Interviewer: The target is a bacterial DUF1330 domain-containing protein, possibly a single domain of it. The binder is a nanobody, numbered sequentially along its chain rather than by an antibody scheme.

The target sequence is MAAYVIGIVRIRDPERYMQEYVPLSGPSVEQYGGRFLARGGAHEVLEGDLGADRVVIIEFDDVEAAQRWWSSPEYEAAKAKRRGASEANFFLVEGVSKLG

The starting nanobody is QVQLVESGGRLVQTGGSLRLSCAASGDTRYIEFVGWFRQAPGKEREFVAAIMWSQGITYYADSVAGRFTISRDNAKNTVALQMNSLKPEDTAIYYCAALLASPSGRSKLYWGQGTQVTVSS

Computed backbone of the complex, before any changes:
Amino acid sequence: MAAYVIGIVRIRDPERYMQEYVPLSGPSVEQYGGRFLARGGAHEVLEGDLGADRVVIIEFDDVEAAQRWWSSPEYEAAKAKRRGASEANFFLVEGVSKLG
Amino acid sequence: QVQLVESGGRLVQTGGSLRLSCAASGDTRYIEFVGWFRQAPGKEREFVAAIMWSQGITYYADSVAGRFTISRDNAKNTVALQMNSLKPEDTAIYYCAALLASPSGRSKLYWGQGTQVTVSS
Repeated sequence: MAAYVIGIVRIRDPERYMQEYVPLSGPSVEQYGGRFLARGGAHEVLEGDLGADRVVIIEFDDVEAAQRWWSSPEYEAAKAKRRGASEANFFLVEGVSKLG
Repeated sequence: QVQLVESGGRLVQTGGSLRLSCAASGDTRYIEFVGWFRQAPGKEREFVAAIMWSQGITYYADSVAGRFTISRDNAKNTVALQMNSLKPEDTAIYYCAALLASPSGRSKLYWGQGTQVTVSS
């Protein structure tokens, strides 16, 4: 079953985020078989408070692939760059079976 | 590939206003951020302002907050920096930058050639 990593991000240091984090994080996703389904596109809060500037949705083939990426040396290097540059909630959600 | 062309830099007096423009051309599908940076003589390039392309959320350096406004023009491929209450310390070459990040995960930061802003006493 597909797995989804969802990031809800508030950017505090856009310079570091743009110049240091994004150039490392994006390639790490591709390297581990992830696919961006949303990457900072316009979002609208339909109910409640989101409190975020940016929403990211990444699809992986399964939970194990998502976990390998999350703990990978490549993403850990990227994560170090966003420490202090953003406040983020990331969570991993298992998808349902794909039925036509 | 994206090309960025800044315009609008000139000499103004302290307290004056100026509007810079940055036109993006080429393959603009994956622009995530457009920002302005500046470099004063003898100093390192520093961040001024940025706008998230799709969402329109804006960010400012503390030194310009409340005086400068970044916006995306109706032409969609143009970003403006409105600079009010200009000070001699704002004298610099202003560079437009765009961060592109494709769905494949690749990203690249593109830079314009810069436009000179000079604020006289």

Where do they meet?

Designer: On a patch where the target's helical Pro14, Met18 and Val22 adjoin strand residues Ile11, Arg39, Asp53 and Arg54, and the loop from Gly40 to His43. All three CDRs and part of the framework take part. Every structure and binding outcome here is a computer prediction, not a measurement.

Interviewer: Taking that nanobody as the baseline, what does Leu109 to Met in CDR3 do?

Designer: It brings a predicted gain and becomes the baseline. The leucine rests against the target's Gln19, while the methionine finds no lasting partner. Elsewhere, the binder's Gly105 gains a backbone hydrogen bond to the target's Arg39, and its Phe33 leaves the target's Tyr17. The benefit may be indirect, through how CDR3 settles.

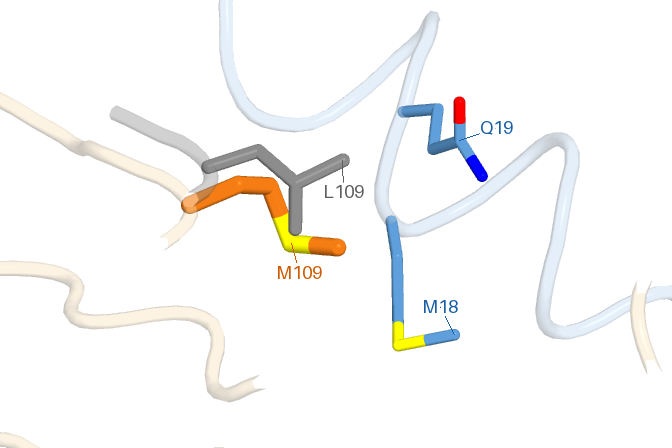
Leu109 to Met beside the target's Met18 and Gln19, with the old side chain gray, the new one orange and target residues blue. Each close-up shows one of several predicted models, with close polar atoms joined by dashes; the description keeps to bonds found in a majority of the models.

Interviewer: What about Pro103 to Gly, also in CDR3?

Designer: Predicted affinity is essentially unchanged, so the baseline stays. Either residue only grazes the target's Phe36. The binder's Gly105 loses its new hydrogen bond, which suggests that bond is dispensable.

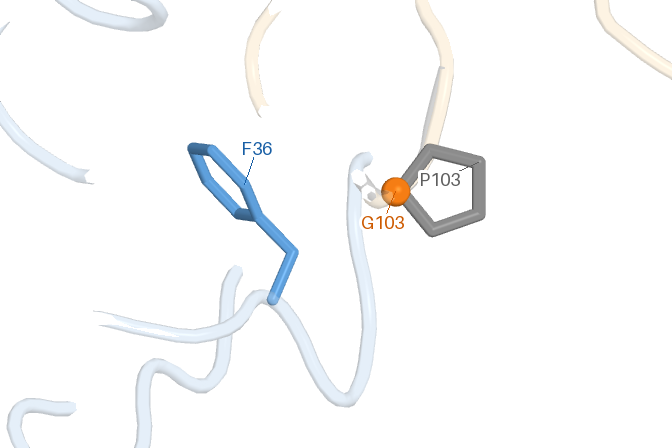
Pro103 to Gly near the target's Phe36.

Interviewer: And Pro103 to Thr, Ser104 to Gln and Arg106 to Thr together?

Designer: That mutant ranks worse and is dropped. Thr103 has no stable contact, and position 104 still just brushes the target's Glu30. The backbone hydrogen bond from Arg106 to the target's Arg39 disappears, a possible cause, though the edits cannot be separated.

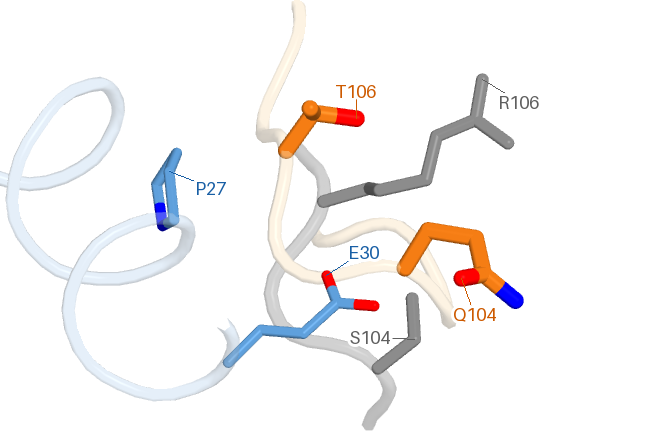
Arg106 to Thr and Ser104 to Gln, with the target's Pro27 and Glu30.

Interviewer: In CDR2, how does Gln55 to Ser fare?

Designer: Predicted affinity falls, so glutamine stays. It lies against the target's His43 and hydrogen bonds to its backbone, whereas the shorter serine only skims Ala42. The binder's Ser102 also loses its backbone bond to the target's Arg39. In this setting, serine seems to give up contacts without compensation.

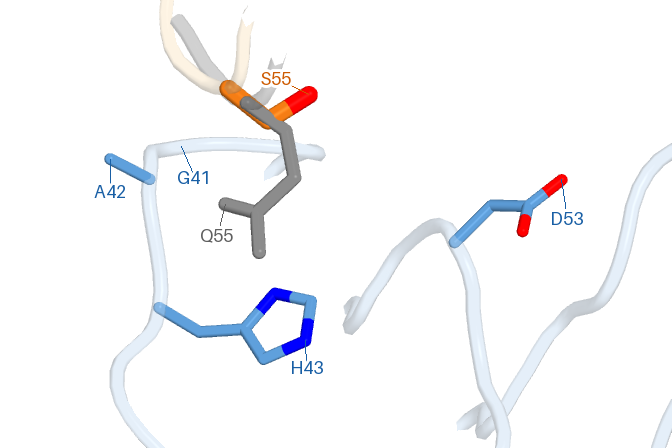
Gln55 to Ser beside the target's Gly41, Ala42, His43 and Asp53.

Interviewer: Suppose Met52 to Tyr in CDR2 joins Leu99 to Tyr and Gly105 to Leu in CDR3?

Designer: The predicted loss is large, and no reliable bound arrangement emerges. In the baseline, Met52 sits against the target's Asp53 and Arg54, Leu99 covers its Met18 and Val22, and Gly105 bonds to its Arg39. Every edit adds bulk, so crowding is plausible, but none can be singled out.

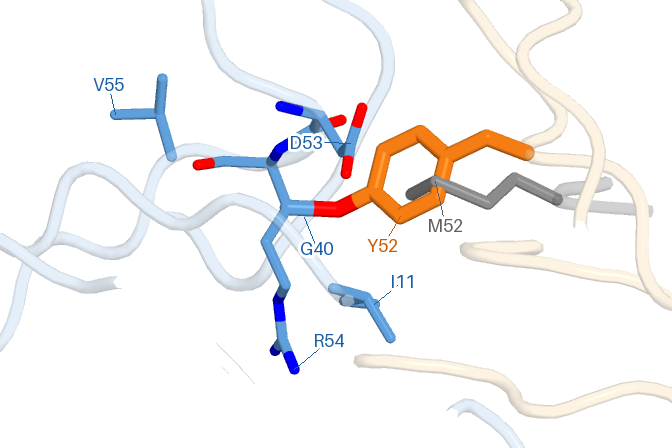
Met52 to Tyr among the target's Ile11, Gly40, Asp53, Arg54 and Val55.

Interviewer: What about Met52 to Glu alone?

Designer: Predicted affinity drops sharply, again without a trustworthy pose. Glutamate might seem a partner for the target's Arg54, but methionine also touches the target's Asp53. A negative charge there would probably be repelled, and costly to shield from water.

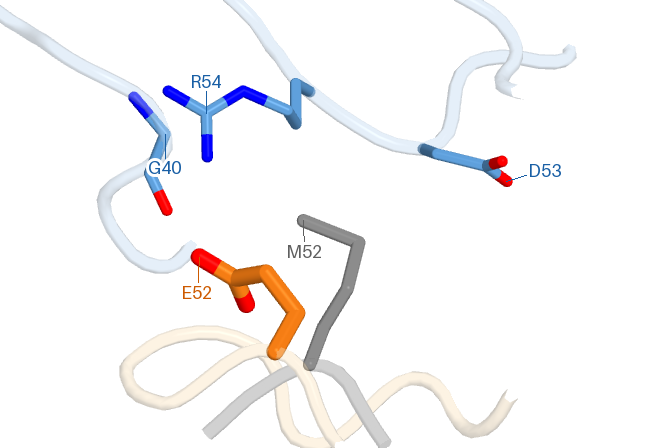
Met52 to Glu near the target's Gly40, Asp53 and Arg54.

Interviewer: Take Phe33 to Ile in CDR1, with Ser54 to Arg in CDR2 and Arg106 to His in CDR3.

Designer: It ranks about level, and the baseline holds. Ile33 keeps the target's Met18 but loses its Ile11. The binder's new arginine lies on the target's Gly41 and Ala42 as serine does, and His106 retains the backbone bond to Arg39. The binder's Ser107 also gains a bond to the backbone of the target's Val22. These positions look tolerant, although gains and losses could be cancelling.

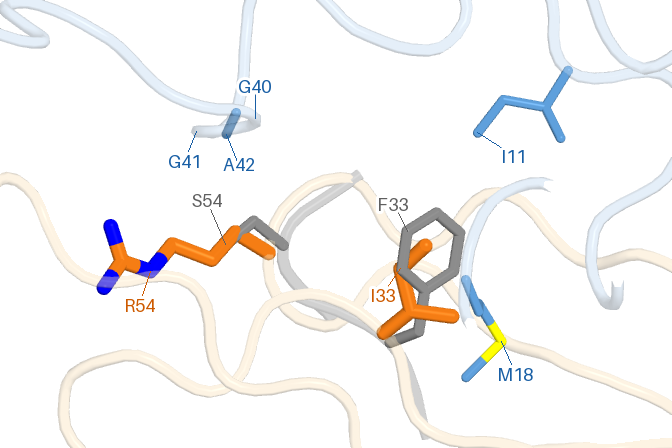
Ser54 to Arg and Phe33 to Ile, with the target's Ile11, Met18, Gly40, Gly41 and Ala42.

Interviewer: What happens with Ala101 to Lys in CDR3?

Designer: It ranks far worse, with no dependable docking. Alanine fits against the target's Arg39. Lysine puts a long, positive side chain beside that positive residue, so size, charge or both are likely responsible.

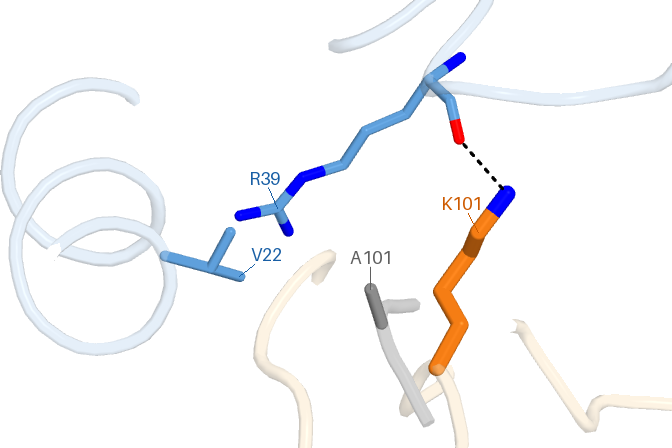
Ala101 to Lys near the target's Val22 and Arg39.

Interviewer: And Tyr59 to His in CDR2, alongside Ser104 to Gly and Gly105 to Ser?

Designer: Predicted affinity decreases steeply. Histidine preserves tyrosine's packing on the target's Ile11 and Pro14, but not its hydrogen bond to Asp53. Position 104 stays peripheral, while positions 102 and 105 lose their backbone bonds to the target's Arg39. New contacts from the binder's Ser107 do not make up for this, and the cause could lie in either loop.

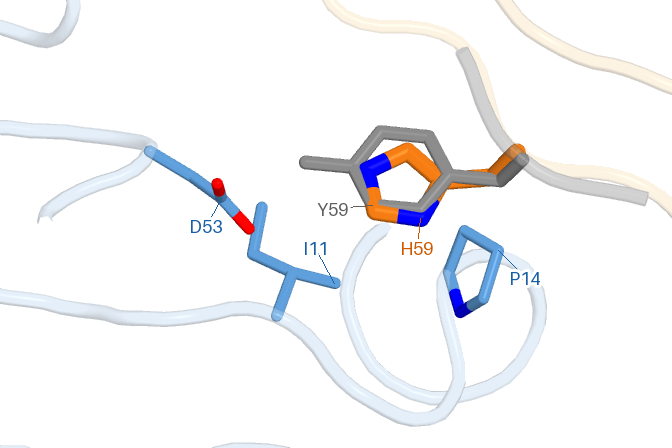
Tyr59 to His with the target's Ile11, Pro14 and Asp53.

Interviewer: Within CDR2, what of Ala50 to Val, Gln55 to Ser and Tyr59 to Arg?

Designer: That is a large predicted loss. Val50 gains contact with the target's Pro14, and Arg59 forms a salt bridge with its Asp53. However, Arg59 gives up the target's Ile11, and Ser55 again lets go of His43. The serine is already unfavorable alone, and a new salt bridge does not rescue the combination.

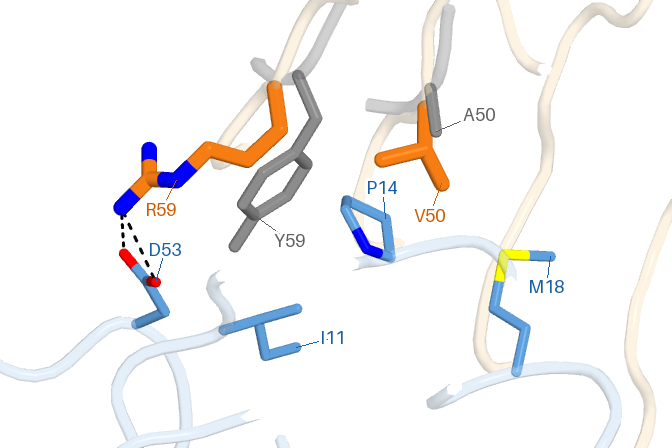
Tyr59 to Arg and Ala50 to Val, with the target's Ile11, Pro14, Met18 and Asp53.

Interviewer: How about Glu32 to Asn in CDR1, with Gly105 to Glu and Arg106 to Tyr?

Designer: The mutant ranks much worse. Asn32 hydrogen bonds to the target's Arg54 and the backbone of Arg39, but being neutral, it cannot keep glutamate's salt bridge to Arg54. Positions 105 and 106 both lose their backbone bonds to Arg39, with Glu105 hovering near the target's Glu30 and Tyr106 resting on its Pro27. The lost charge pair is one suspect among several.

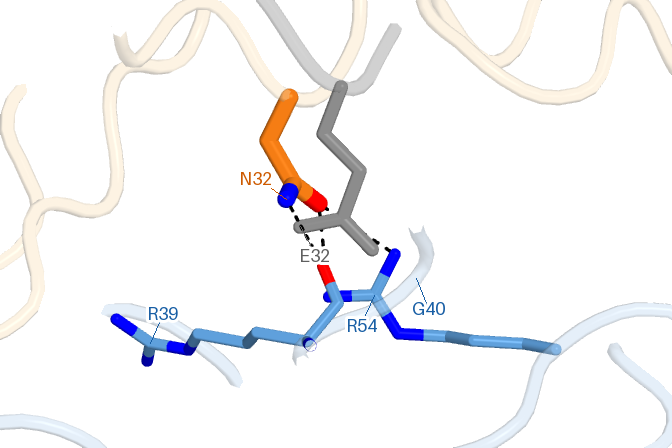
Glu32 to Asn beside the target's Arg39, Gly40 and Arg54.

Interviewer: What follows from Ser54 to Gly, Tyr59 to Met and Ser102 to Thr?

Designer: Predicted affinity falls a long way. Gly54 gives up most of serine's contact with the target's loop, while Thr102 keeps the backbone bond to Arg39. Met59 still covers the target's Ile11 and Pro14 but loses Asp53, hinting that hydrophobic packing alone may not replace tyrosine.

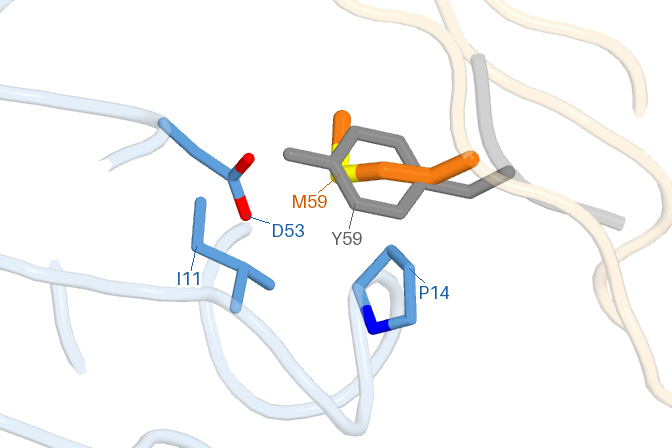
Tyr59 to Met with the target's Ile11, Pro14 and Asp53.

Interviewer: And Ala50 to Phe, Gln55 to Asn and Tyr59 to Val?

Designer: Here the predicted loss is severe, and the complex has no convincing geometry. Phenylalanine adds a large ring where alanine just reaches the target's Met18. The other edits shorten side chains that meet its His43, Ile11, Pro14 and Asp53. Crowding and lost reach are both possible.

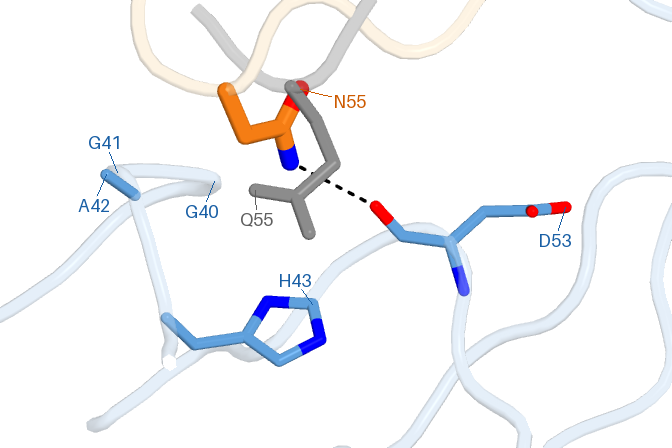
Gln55 to Asn near the target's Gly40 to His43 loop and Asp53.

Interviewer: What about Ile57 to Arg and Tyr59 to Ser in CDR2, plus Ser107 to Val in CDR3?

Designer: It ranks far below the baseline, and its placement is too uncertain to read new contacts. Ile57 and Tyr59 both meet the target's Asp53 in the baseline, while Ser107 only skirts its Val22 and Pro23. Removing the tyrosine ring could leave a gap, but the other edits may contribute.

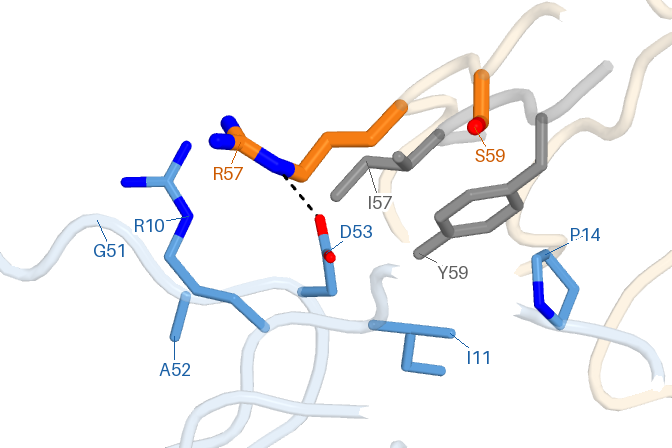
Tyr59 to Ser and Ile57 to Arg, with the target's Arg10, Ile11, Pro14 and Asp53.

Interviewer: Consider Glu32 to Asp, Met52 to Gln and Ser104 to Asp.

Designer: Predicted affinity rises, and all three enter the baseline. Asp32 keeps the salt bridge to the target's Arg54. Gln52 still lies against that arginine, and adds hydrogen bonds to it and to the backbone of Asp53. Unlike glutamate, its neutral amide can both donate and accept, which may suit this pair of opposite charges. Asp104 remains at the fringe near the target's Glu30.

The binder's Phe33 also picks up the target's Tyr17 and Arg54, while its Ala101 and Ser102 release the target's Arg39. Gln52 is an appealing explanation, but the credit belongs to the set.

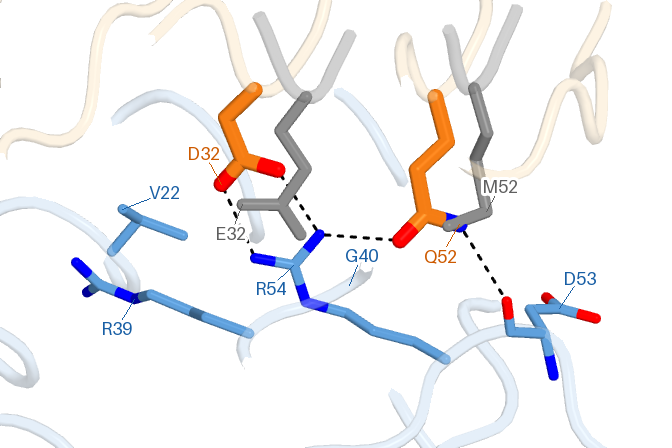
Met52 to Gln and Glu32 to Asp, with the target's Val22, Arg39, Gly40, Asp53 and Arg54.

Interviewer: On that baseline, what do Ser54 to Ala, Gln55 to Ala and Ile57 to Val do?

Designer: Predicted affinity increases, and the edits are kept. Ala54 stays on the target's Gly41 and Val57 on its Asp53, while Ala55 gives up glutamine's hydrogen bonds to His43 and only lightly touches the loop. The contacts do not explain the gain. They do suggest that the His43 bonds are optional in this setting, so the earlier loss with serine cannot mean that glutamine is always required.

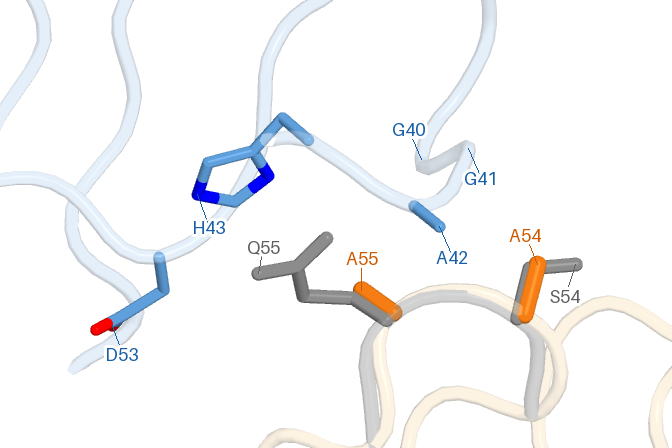
Gln55 to Ala and Ser54 to Ala, beside the target's Gly40 to His43 loop and Asp53.

Interviewer: Which design comes out best overall?

Designer: This last mutant, which ranks far better than the start and has a confidently predicted interface. It carries Asp32, Gln52, Ala54, Ala55, Val57, Asp104 and Met109, the last of which now lies against the target's Met18 and Gln19.

Its sequence is QVQLVESGGRLVQTGGSLRLSCAASGDTRYIDFVGWFRQAPGKEREFVAAIQWAAGVTYYADSVAGRFTISRDNAKNTVALQMNSLKPEDTAIYYCAALLASPDGRSKMYWGQGTQVTVSS

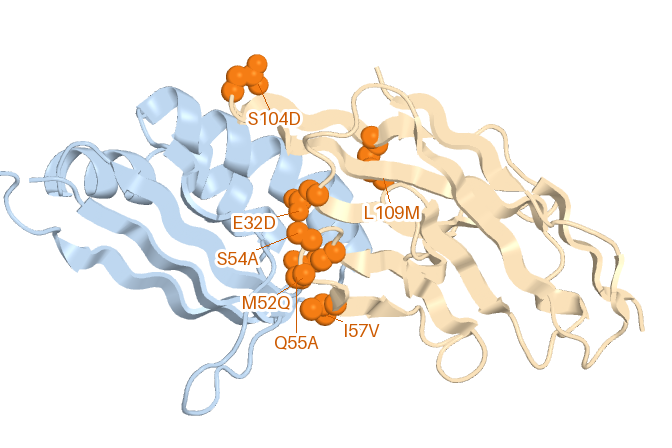
The whole final complex, with the target pale blue, the binder pale orange and side chains that differ from the start as orange spheres.

Interviewer: So what does this target want from a binder?

Designer: The predictions favor hydrophobic cover for the target's Ile11 and nearby helix, supplied by the binder's Phe33, Leu99 and Met109, with framework Phe37 and Phe47 around the target's Pro14 and Glu15. They favor keeping the binder's Tyr59, which spans the target's Ile11, Pro14 and Asp53. Every mutant replacing it ranks far worse, though always with other edits present.

At the target's Asp53 and Arg54, they favor an acid at binder position 32 and an uncharged, flexible side chain at 52, glutamine in the best design. Small side chains at binder positions 54, 55 and 57 do well as a group. The clearest things to avoid are glutamate at 52 and lysine at 101, with milder evidence against serine at 55 and only combined edits arguing against large rings at 50, 52 and 99.